A nanobody against an HD domain protein, variant by variant

The starting design was a 115-residue nanobody, set against a mostly helical surface of an HD domain-containing protein from Eubacteriales. All structures and outcomes here are predictions from a model, and none has been checked by experiment.

Target sequence: MAVNERLKEYIEGSILPQYEDFDAGHRVDHALAVISKSMELAENFDVDIDMVYAVAACHDLGLCFGRDGHELSSGRLMRRDAALREFFTAEQIETMAQAVEDHRASSKHEPRSIYGLIVSEADRQLDPMTVLRRTVQYGLANYPELDEAGQIERAHSHVAEKYGEGGYLKLRLASAQNAAALAEIRRLLANRGEFDEICRSFMKK

Starting nanobody: QLQLVESGGGLVQAGGSMRLSCAASRNIATDPMGWHRQAPGKQRELVAKIWFEFTGYADSVKGRFTISRDNTKNTVYLQMNSLKVEDTAVYYCAAYDSREHRRYWGQGTQVTVSS

Computed backbone of the complex, before any changes:
């Protein structure tokens, strides 16, 4: 099933360029990856493919206005964007806005619709090396007072809290790729020697 | 074809204030708009953006600069307070024309902050 060509033209021409702002490139690449993954997941459900596309494209749009509450800002932007009304009913726009509001892993509630389930699953950053690298890099930037052992312990605790058994990241849809990636993260959490060595490799630079 | 004309630049002492204006040749109420700057020897960087009521700022200017828009005049403003020498640059207005799916730039206005 193909996305409406006029919608695709609007998204590619007017929405995706917004991700090129203060941290250009990486945010648009992420949006494109989430679109690709969302469309793949959608093949398994009876959904409006245009809505899946628009939710994925818009889900991080609010990052242009700060990281805290970006999912809320993304939802508000979707509700305000008059161009979306050429493609969607008011009810569809509200469903999509709720989907982007629901997409973060730290949310305590399940997404309110299948569109939120799809985008939240597609938005998961689950490559094990990327997860460990980003966790270590965050610690180095934000907790520079910690020594090497402290950085590694912080990284392990953070990864366990989010991705570990009983962690708050939930895989709510069947995706073999995401399940395998999460299992590998959990294997690394249980193998402190390997986990610590990988973390050290990301601290050299 | 959208035309953007910046005004309001000039020389100002550090700690001072300045307001830039960008007049558009047509209605811009639904278009993403922004201000960029290019200091000597540096790449052009986004300073502030506005789309509908939502605004965003570079970290280096947060709390000092305010972007705003008057849709009745098709004009975008940049209020710059507590100016620093490192704010010295050519400032460009940018618009993303949602109908043509392309970005338009003004010619730029020089802002020079003296110590």
């Amino acid at each position: 099933m193909a996305v409406n060509e006029r919608l695709k033209e609007y998204i590619e021409g007017s929405i995706l360029p917004q991700y090129e702002d203060f941290d250009a490139g990486h945010r648009v690449d992420h949006a494109l990856a989430v679109i690709s993954k969302s469309m793949e997941l959608a093949e398994n459900f009876d959904v409006d493919i245009d809505m899946v596309y628009a939710v994925a494209a818009c889900h991080d749009l609010g990052l242009c206005f700060g990281r805290d509450g970006h999912e809320l800002s993304s939802g508000r932007l979707m509700r305000r964007d008059a161009a979306l009304r050429e493609f969607f009913t008011a009810e569809q726009i509200e469903t999509m806005a709720q989907a982007v509001e629901d997409h973060r892993a730290s949310s305590k509630h399940e997404p309110r619709s299948i569109y939120g389930l799809i985008v939240s699953e597609a938005d998961r950053q689950l490559d094990p090396m990327t997860v460990l690298r980003r966790t270590v890099q965050y610690g180095l930037a934000n907790y520079p007072e910690l020594d090497e052992a402290g950085q590694i312990e912080r990284a392990h605790s953070h990864v366990a809290e989010k991705y570990g058994e009983g962690g708050y990241l939930k895989l709510r849809l069947a995706s073999a790729q995401n399940a395998a990636a999460l299992a590998e993260i959990r294997r690394l959490l249980a193998n402190r020697g390997e986990f610590d060595e990988i973390c050290r490799s990301f601290m050299k630079k | 074809q959208l035309q953007l004309v910046e005004s309001g630049g000039g020389l100002v002492q550090a700690g001072g204030s300045m307001r830039l204006s960008c007049a558009a040749s047509r209605n811009i109420a639904t278009d993403p708009m922004g201000w960029h700057r290019q200091a000597p020897g540096k790449q052009r960087e986004l300073v502030a953006k506005i789309w509908f009521e939502f605004t965003g700022y570079a970290d280096s200017v947060k709390g000092r600069f305010t972007i705003s828009r008057d849709n009745t005049k098709n004009t975008v403003y940049l209020q710059m307070n507590s100016l620093k020498v490192e704010d010295t640059a050519v400032y460009y207005c940018a618009a993303y024309d949602s109908r043509e799916h392309r970005r338009y730039w003004g010619q730029g206005t020089q802002v020079t902050v003296s110590s």

Numbering runs sequentially along each chain, without an antibody scheme. In the nanobody's CDR2, Lys49 formed a salt bridge with target Asp21, and Glu53 paired with target Arg76 and Arg80. Trp51, Phe52 and Phe54 covered a target patch that included Leu61, Phe65, Leu77 and Arg80. Pro32 in CDR1 met target Gln18, framework Leu46 lay against target Asp21 and Phe22, and CDR3 rested on the target helix around Gly13. This design was the first reference, meaning the best so far, on which each variant was built and against which it was judged.

The first variant combined Gly56 to Ile with Ala58 to Val, and it scored below the reference. Both small CDR2 residues had grazed target Phe22, with Gly56 also near Cys64 and Phe65. The variant could not be placed reliably. Branched side chains may have crowded this spot, though neither mutation was isolated.

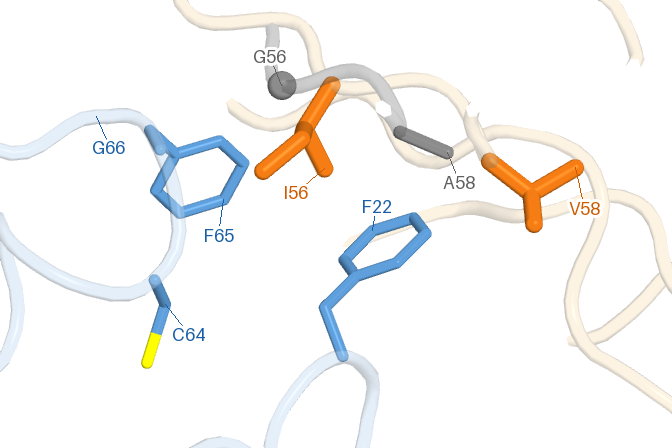
Gly56 to Ile and Ala58 to Val near target Phe22, Cys64 and Phe65, with old side chains gray, new ones orange and target residues blue. Only one of the repeated predictions is pictured each time, with dashes for its possible hydrogen bonds; a bond that most other predictions lack is treated as absent in the text.

Phe54 to Tyr scored about level with the reference and was not kept. The ring stayed against target Phe65, Arg76 and Leu77, adding contact with Ser73 and a hydrogen bond to Arg76. Losses elsewhere, including the hydrogen bond from binder Tyr96 to target Gly13, may have offset those gains.

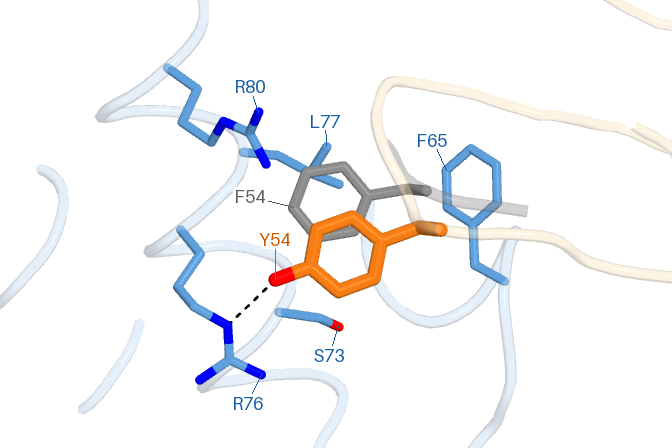
Phe54 to Tyr among target Phe65, Ser73, Arg76 and Leu77.

Lys49 to Tyr together with Tyr96 to Asp was strongly disfavored by the calculation, and no dependable pose emerged. One mutation removed the charge facing target Asp21, and the other removed the ring lying on target Gly13 and Ser14. Either loss could have mattered.

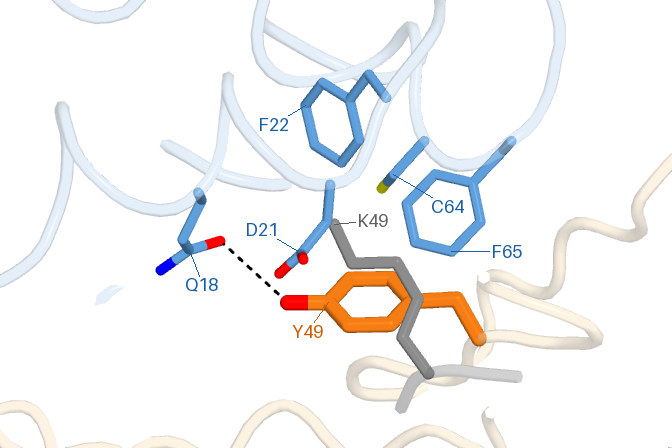
Lys49 to Tyr beside target Asp21, Phe22 and Phe65.

Changing Pro32 to Gly put the design below the reference. Proline had rested against target Gln18, whereas the variant's placement was uncertain. Glycine offers no side chain for that contact and may also have loosened CDR1.

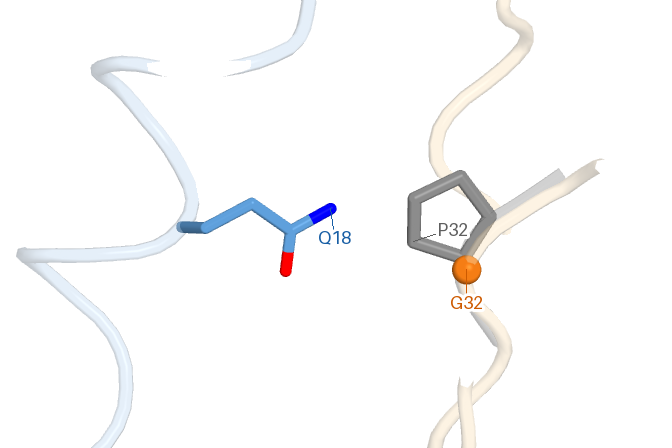
Pro32 to Gly next to target Gln18.

Phe54 to Trp was disfavored. Phenylalanine had fitted among target Phe65, Arg76 and Leu77. The larger indole perhaps did not, although there was no trustworthy structure to show it.

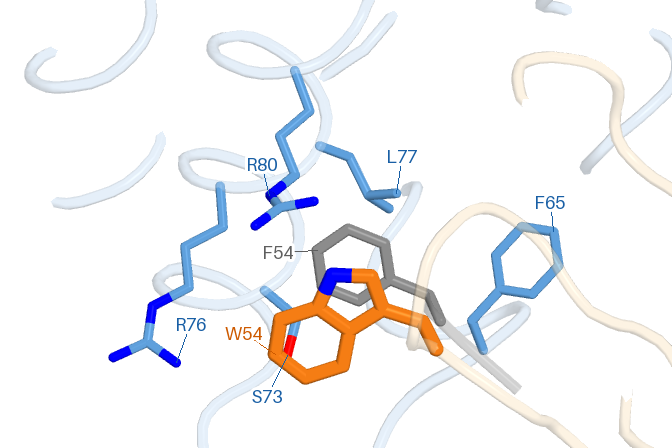
Phe54 to Trp with target Phe65, Arg76 and Leu77.

With Glu53 to Arg, the design scored far below the reference and had no convincing pose. The mutation put a positive charge where glutamate had bridged target Arg76 and Arg80, probably turning attraction into repulsion.

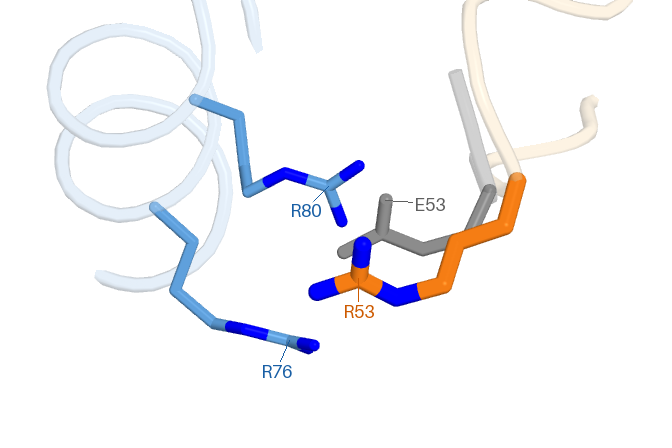
Glu53 to Arg, laid onto the reference pose, by target Arg76 and Arg80.

Gly56 to Tyr came out below the reference. Glycine had just brushed target Phe22, Cys64 and Phe65. The model could not settle on a placement for the variant, and a ring may have needed more room than that spot offered.

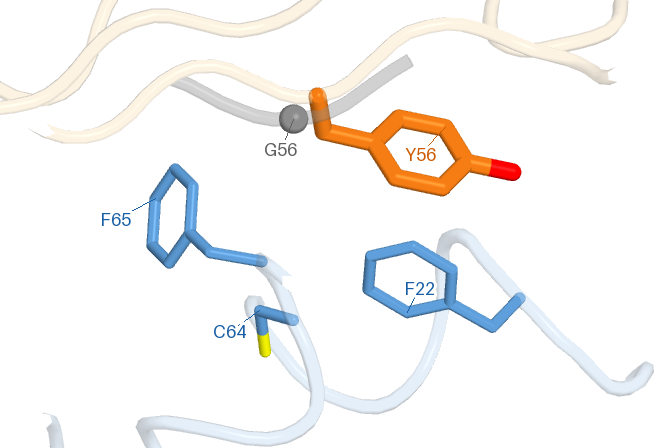
Gly56 to Tyr near target Phe22, Cys64 and Phe65.

Tyr96 to Phe scored above the reference and was carried forward. This CDR3 residue gave up its hydrogen bond to the backbone of target Gly13, but its ring stayed against Gly13 and Ser14 and now reached Pro17. Nonpolar contact there seems to have been worth more than a hydroxyl, which must shed water to enter an interface.

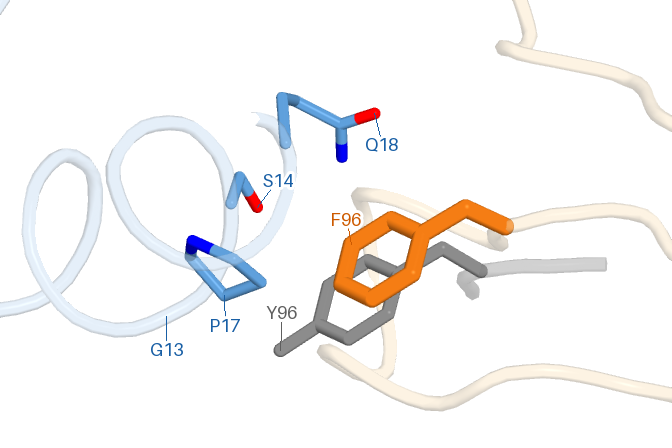
Tyr96 to Phe alongside target Gly13, Ser14 and Pro17.

Pro32 to Asp with Thr55 to Asn, built on the Phe96 design, was disfavored. Asp32 lacked proline's contact with target Gln18 and only skimmed Phe65, while Asn55 stayed marginal, as threonine had been. Hydrogen bonds from binder Lys49 to target Gln18 and from binder His101 to target Ser14 also disappeared, suggesting a wider shift in the fit.

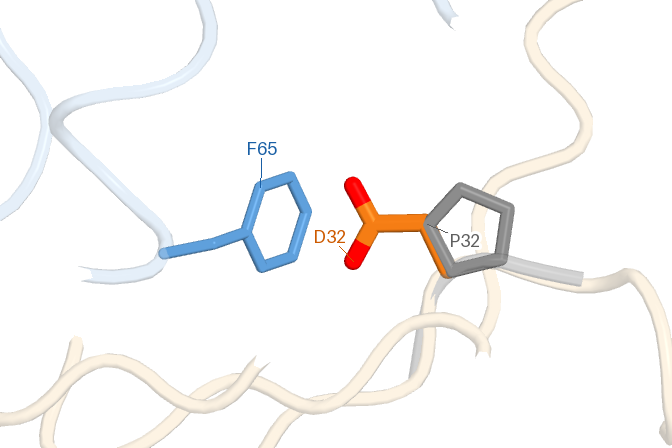
Pro32 to Asp near target Phe65, with the old binder laid onto the new pose.

Pairing Lys49 to Gln with Glu53 to Tyr gave a variant that scored far below the reference and could not be positioned with confidence. Lysine had hydrogen-bonded to target Gln18, and glutamate had engaged target Arg76 and Arg80. Removing both charges was a plausible cause, but their shares could not be separated.

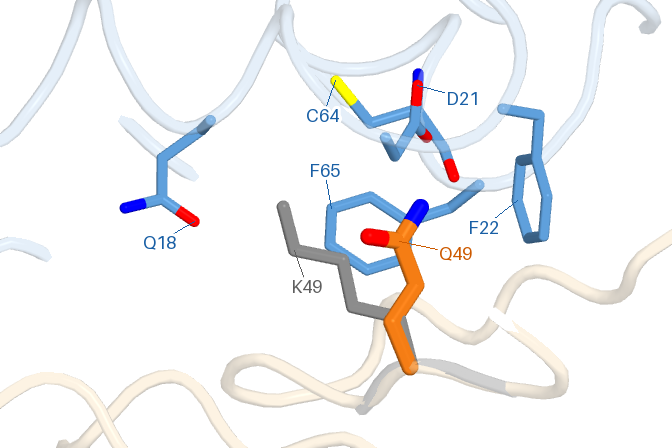
Lys49 to Gln, laid onto the reference pose, by target Gln18, Asp21 and Phe65.

Glu53 to Asp was heavily disfavored, even though it preserved the charge. The shorter side chain kept the salt bridge to target Arg80 and lost the one to Arg76, while contacts of binder Trp51 and Phe52 shifted. Reach apparently mattered here as well as charge.

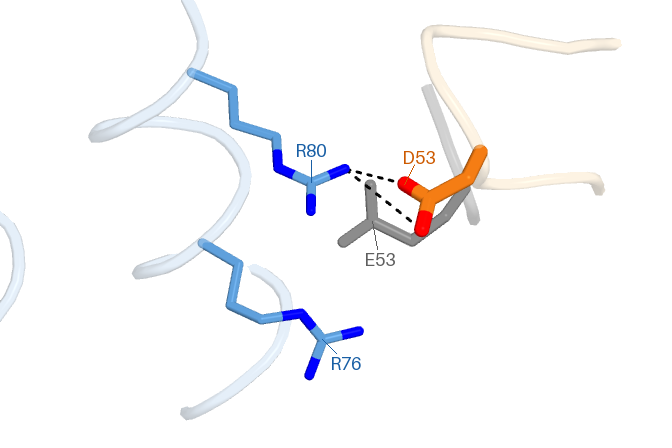
Glu53 to Asp facing target Arg76 and Arg80.

Pro32 to Leu fell far below the reference. Without a reliable pose, the fate of the contact with target Gln18 was unknown. Since glycine had also scored lower, proline's compact, rigid ring may have been what suited this position.

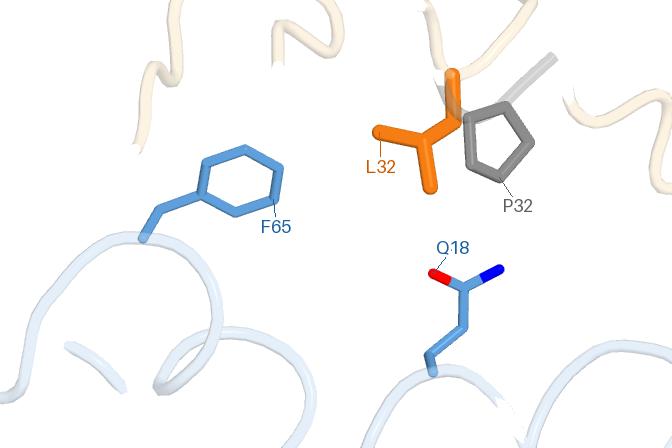
Pro32 to Leu with target Gln18 and Phe65.

Thr30 to Glu together with Phe52 to Tyr scored far above the reference, and both were kept. Phe52 had lain against target Leu77 and Arg80, whereas Tyr52 lay against Arg80 and Asp81 and hydrogen-bonded to the Arg80 backbone. In CDR1, Thr30 had lacked a steady contact, and Glu30 only grazed target Ala82. The new hydrogen bond offered a plausible explanation, but neither mutation was tried alone.

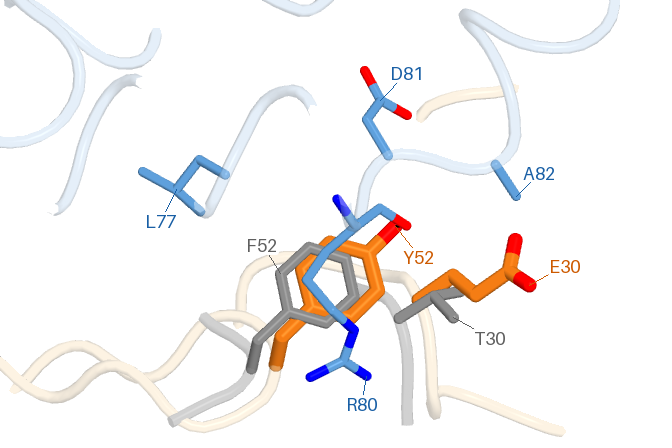
Phe52 to Tyr and Thr30 to Glu near target Leu77, Arg80, Asp81 and Ala82.

On that new reference, Thr55 to Arg with Gly56 to Leu was strongly disfavored. Arg55, like threonine, hardly met target Phe65. Leu56 made fuller contact with target Phe22 and Phe65 than glycine had, but binder Lys49 lost its packing against target Asp21, as did binder Ala58 against target Phe22. The added bulk may have displaced its neighbors.

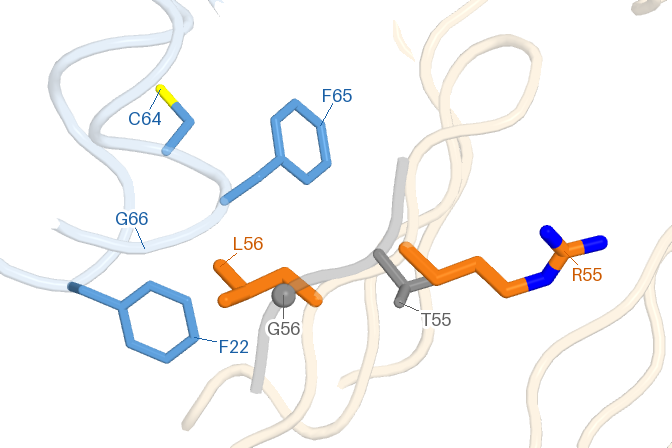
Gly56 to Leu and Thr55 to Arg beside target Phe22 and Phe65.

Lys49 to Tyr combined with Phe54 to Asn landed far below the reference, with no well-defined placement. The pair removed both the charge partnering target Asp21 and the ring among target Phe65, Ser73, Arg76 and Leu77, and either could have accounted for the drop.

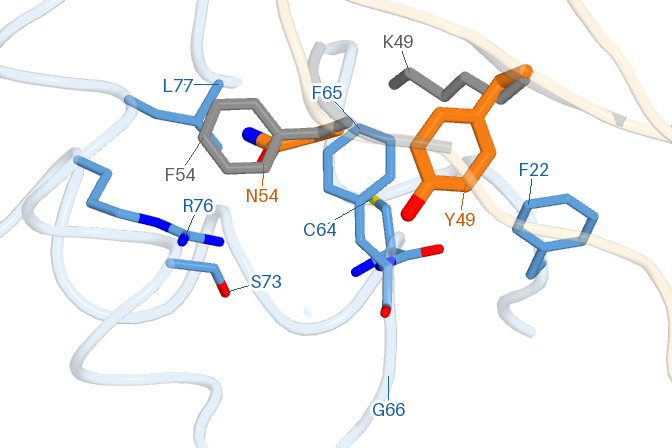
Lys49 to Tyr and Phe54 to Asn, laid onto the reference pose, with target Phe22, Phe65, Arg76 and Leu77.

Ser98 to Leu was favored by the calculation and became the reference. This CDR3 position kept its backbone hydrogen bond to target Ser14, and leucine added side-chain contact with the same residue. The extra buried surface probably outweighed the contact lost between binder Phe96 and target Gly13.

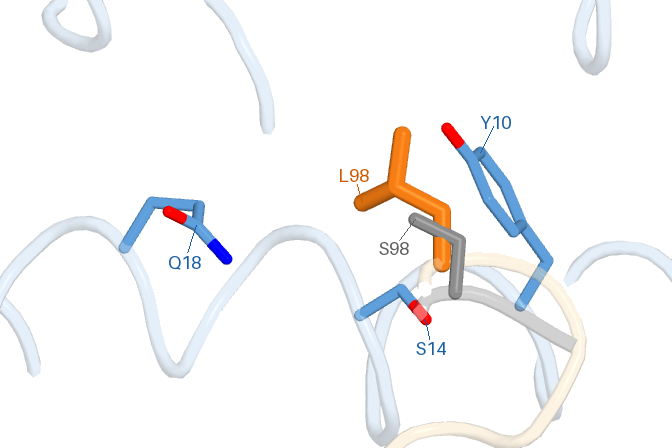
Ser98 to Leu near target Tyr10, Ser14 and Gln18.

Phe54 to Tyr, repeated in this background, scored below the reference. Both rings touched target Phe65, Ser73, Arg76 and Leu77, but this time tyrosine made no hydrogen bond to Arg76. An unpaired hydroxyl may have carried a cost, though the small contact changes did not clearly explain the result.

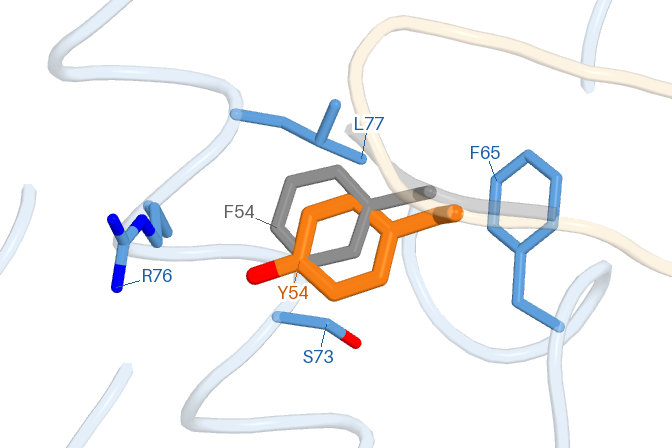
Phe54 to Tyr surrounded by target Phe65, Ser73, Arg76 and Leu77.

The best design overall carried Thr30 to Glu, Phe52 to Tyr, Tyr96 to Phe and Ser98 to Leu. It scored far above the start, and its interface was predicted with confidence.

Final nanobody: QLQLVESGGGLVQAGGSMRLSCAASRNIAEDPMGWHRQAPGKQRELVAKIWYEFTGYADSVKGRFTISRDNTKNTVYLQMNSLKVEDTAVYYCAAFDLREHRRYWGQGTQVTVSS

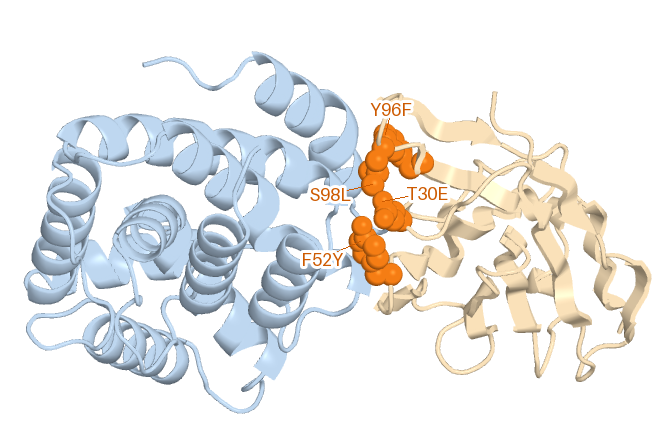
The final complex, with the target pale blue, the binder pale orange and side chains that differ from the start as orange spheres.

What, then, did this target want? The predictions favored a CDR2 that set matched charges around an aromatic core: Lys49 facing target Asp21, and Glu53, long enough to reach both target Arg76 and Arg80. The core comprised Trp51, which was never varied, phenylalanine at 54, and Tyr52, favored in company with Glu30. In CDR3, the calculation preferred nonpolar Phe96 and Leu98 against the target helix around Ser14. It argued against shortening or reversing the acid at binder position 53, enlarging the ring at 54, replacing Pro32 or adding bulk at Gly56. Every variant lacking Lys49 also scored far lower, although each carried a second mutation.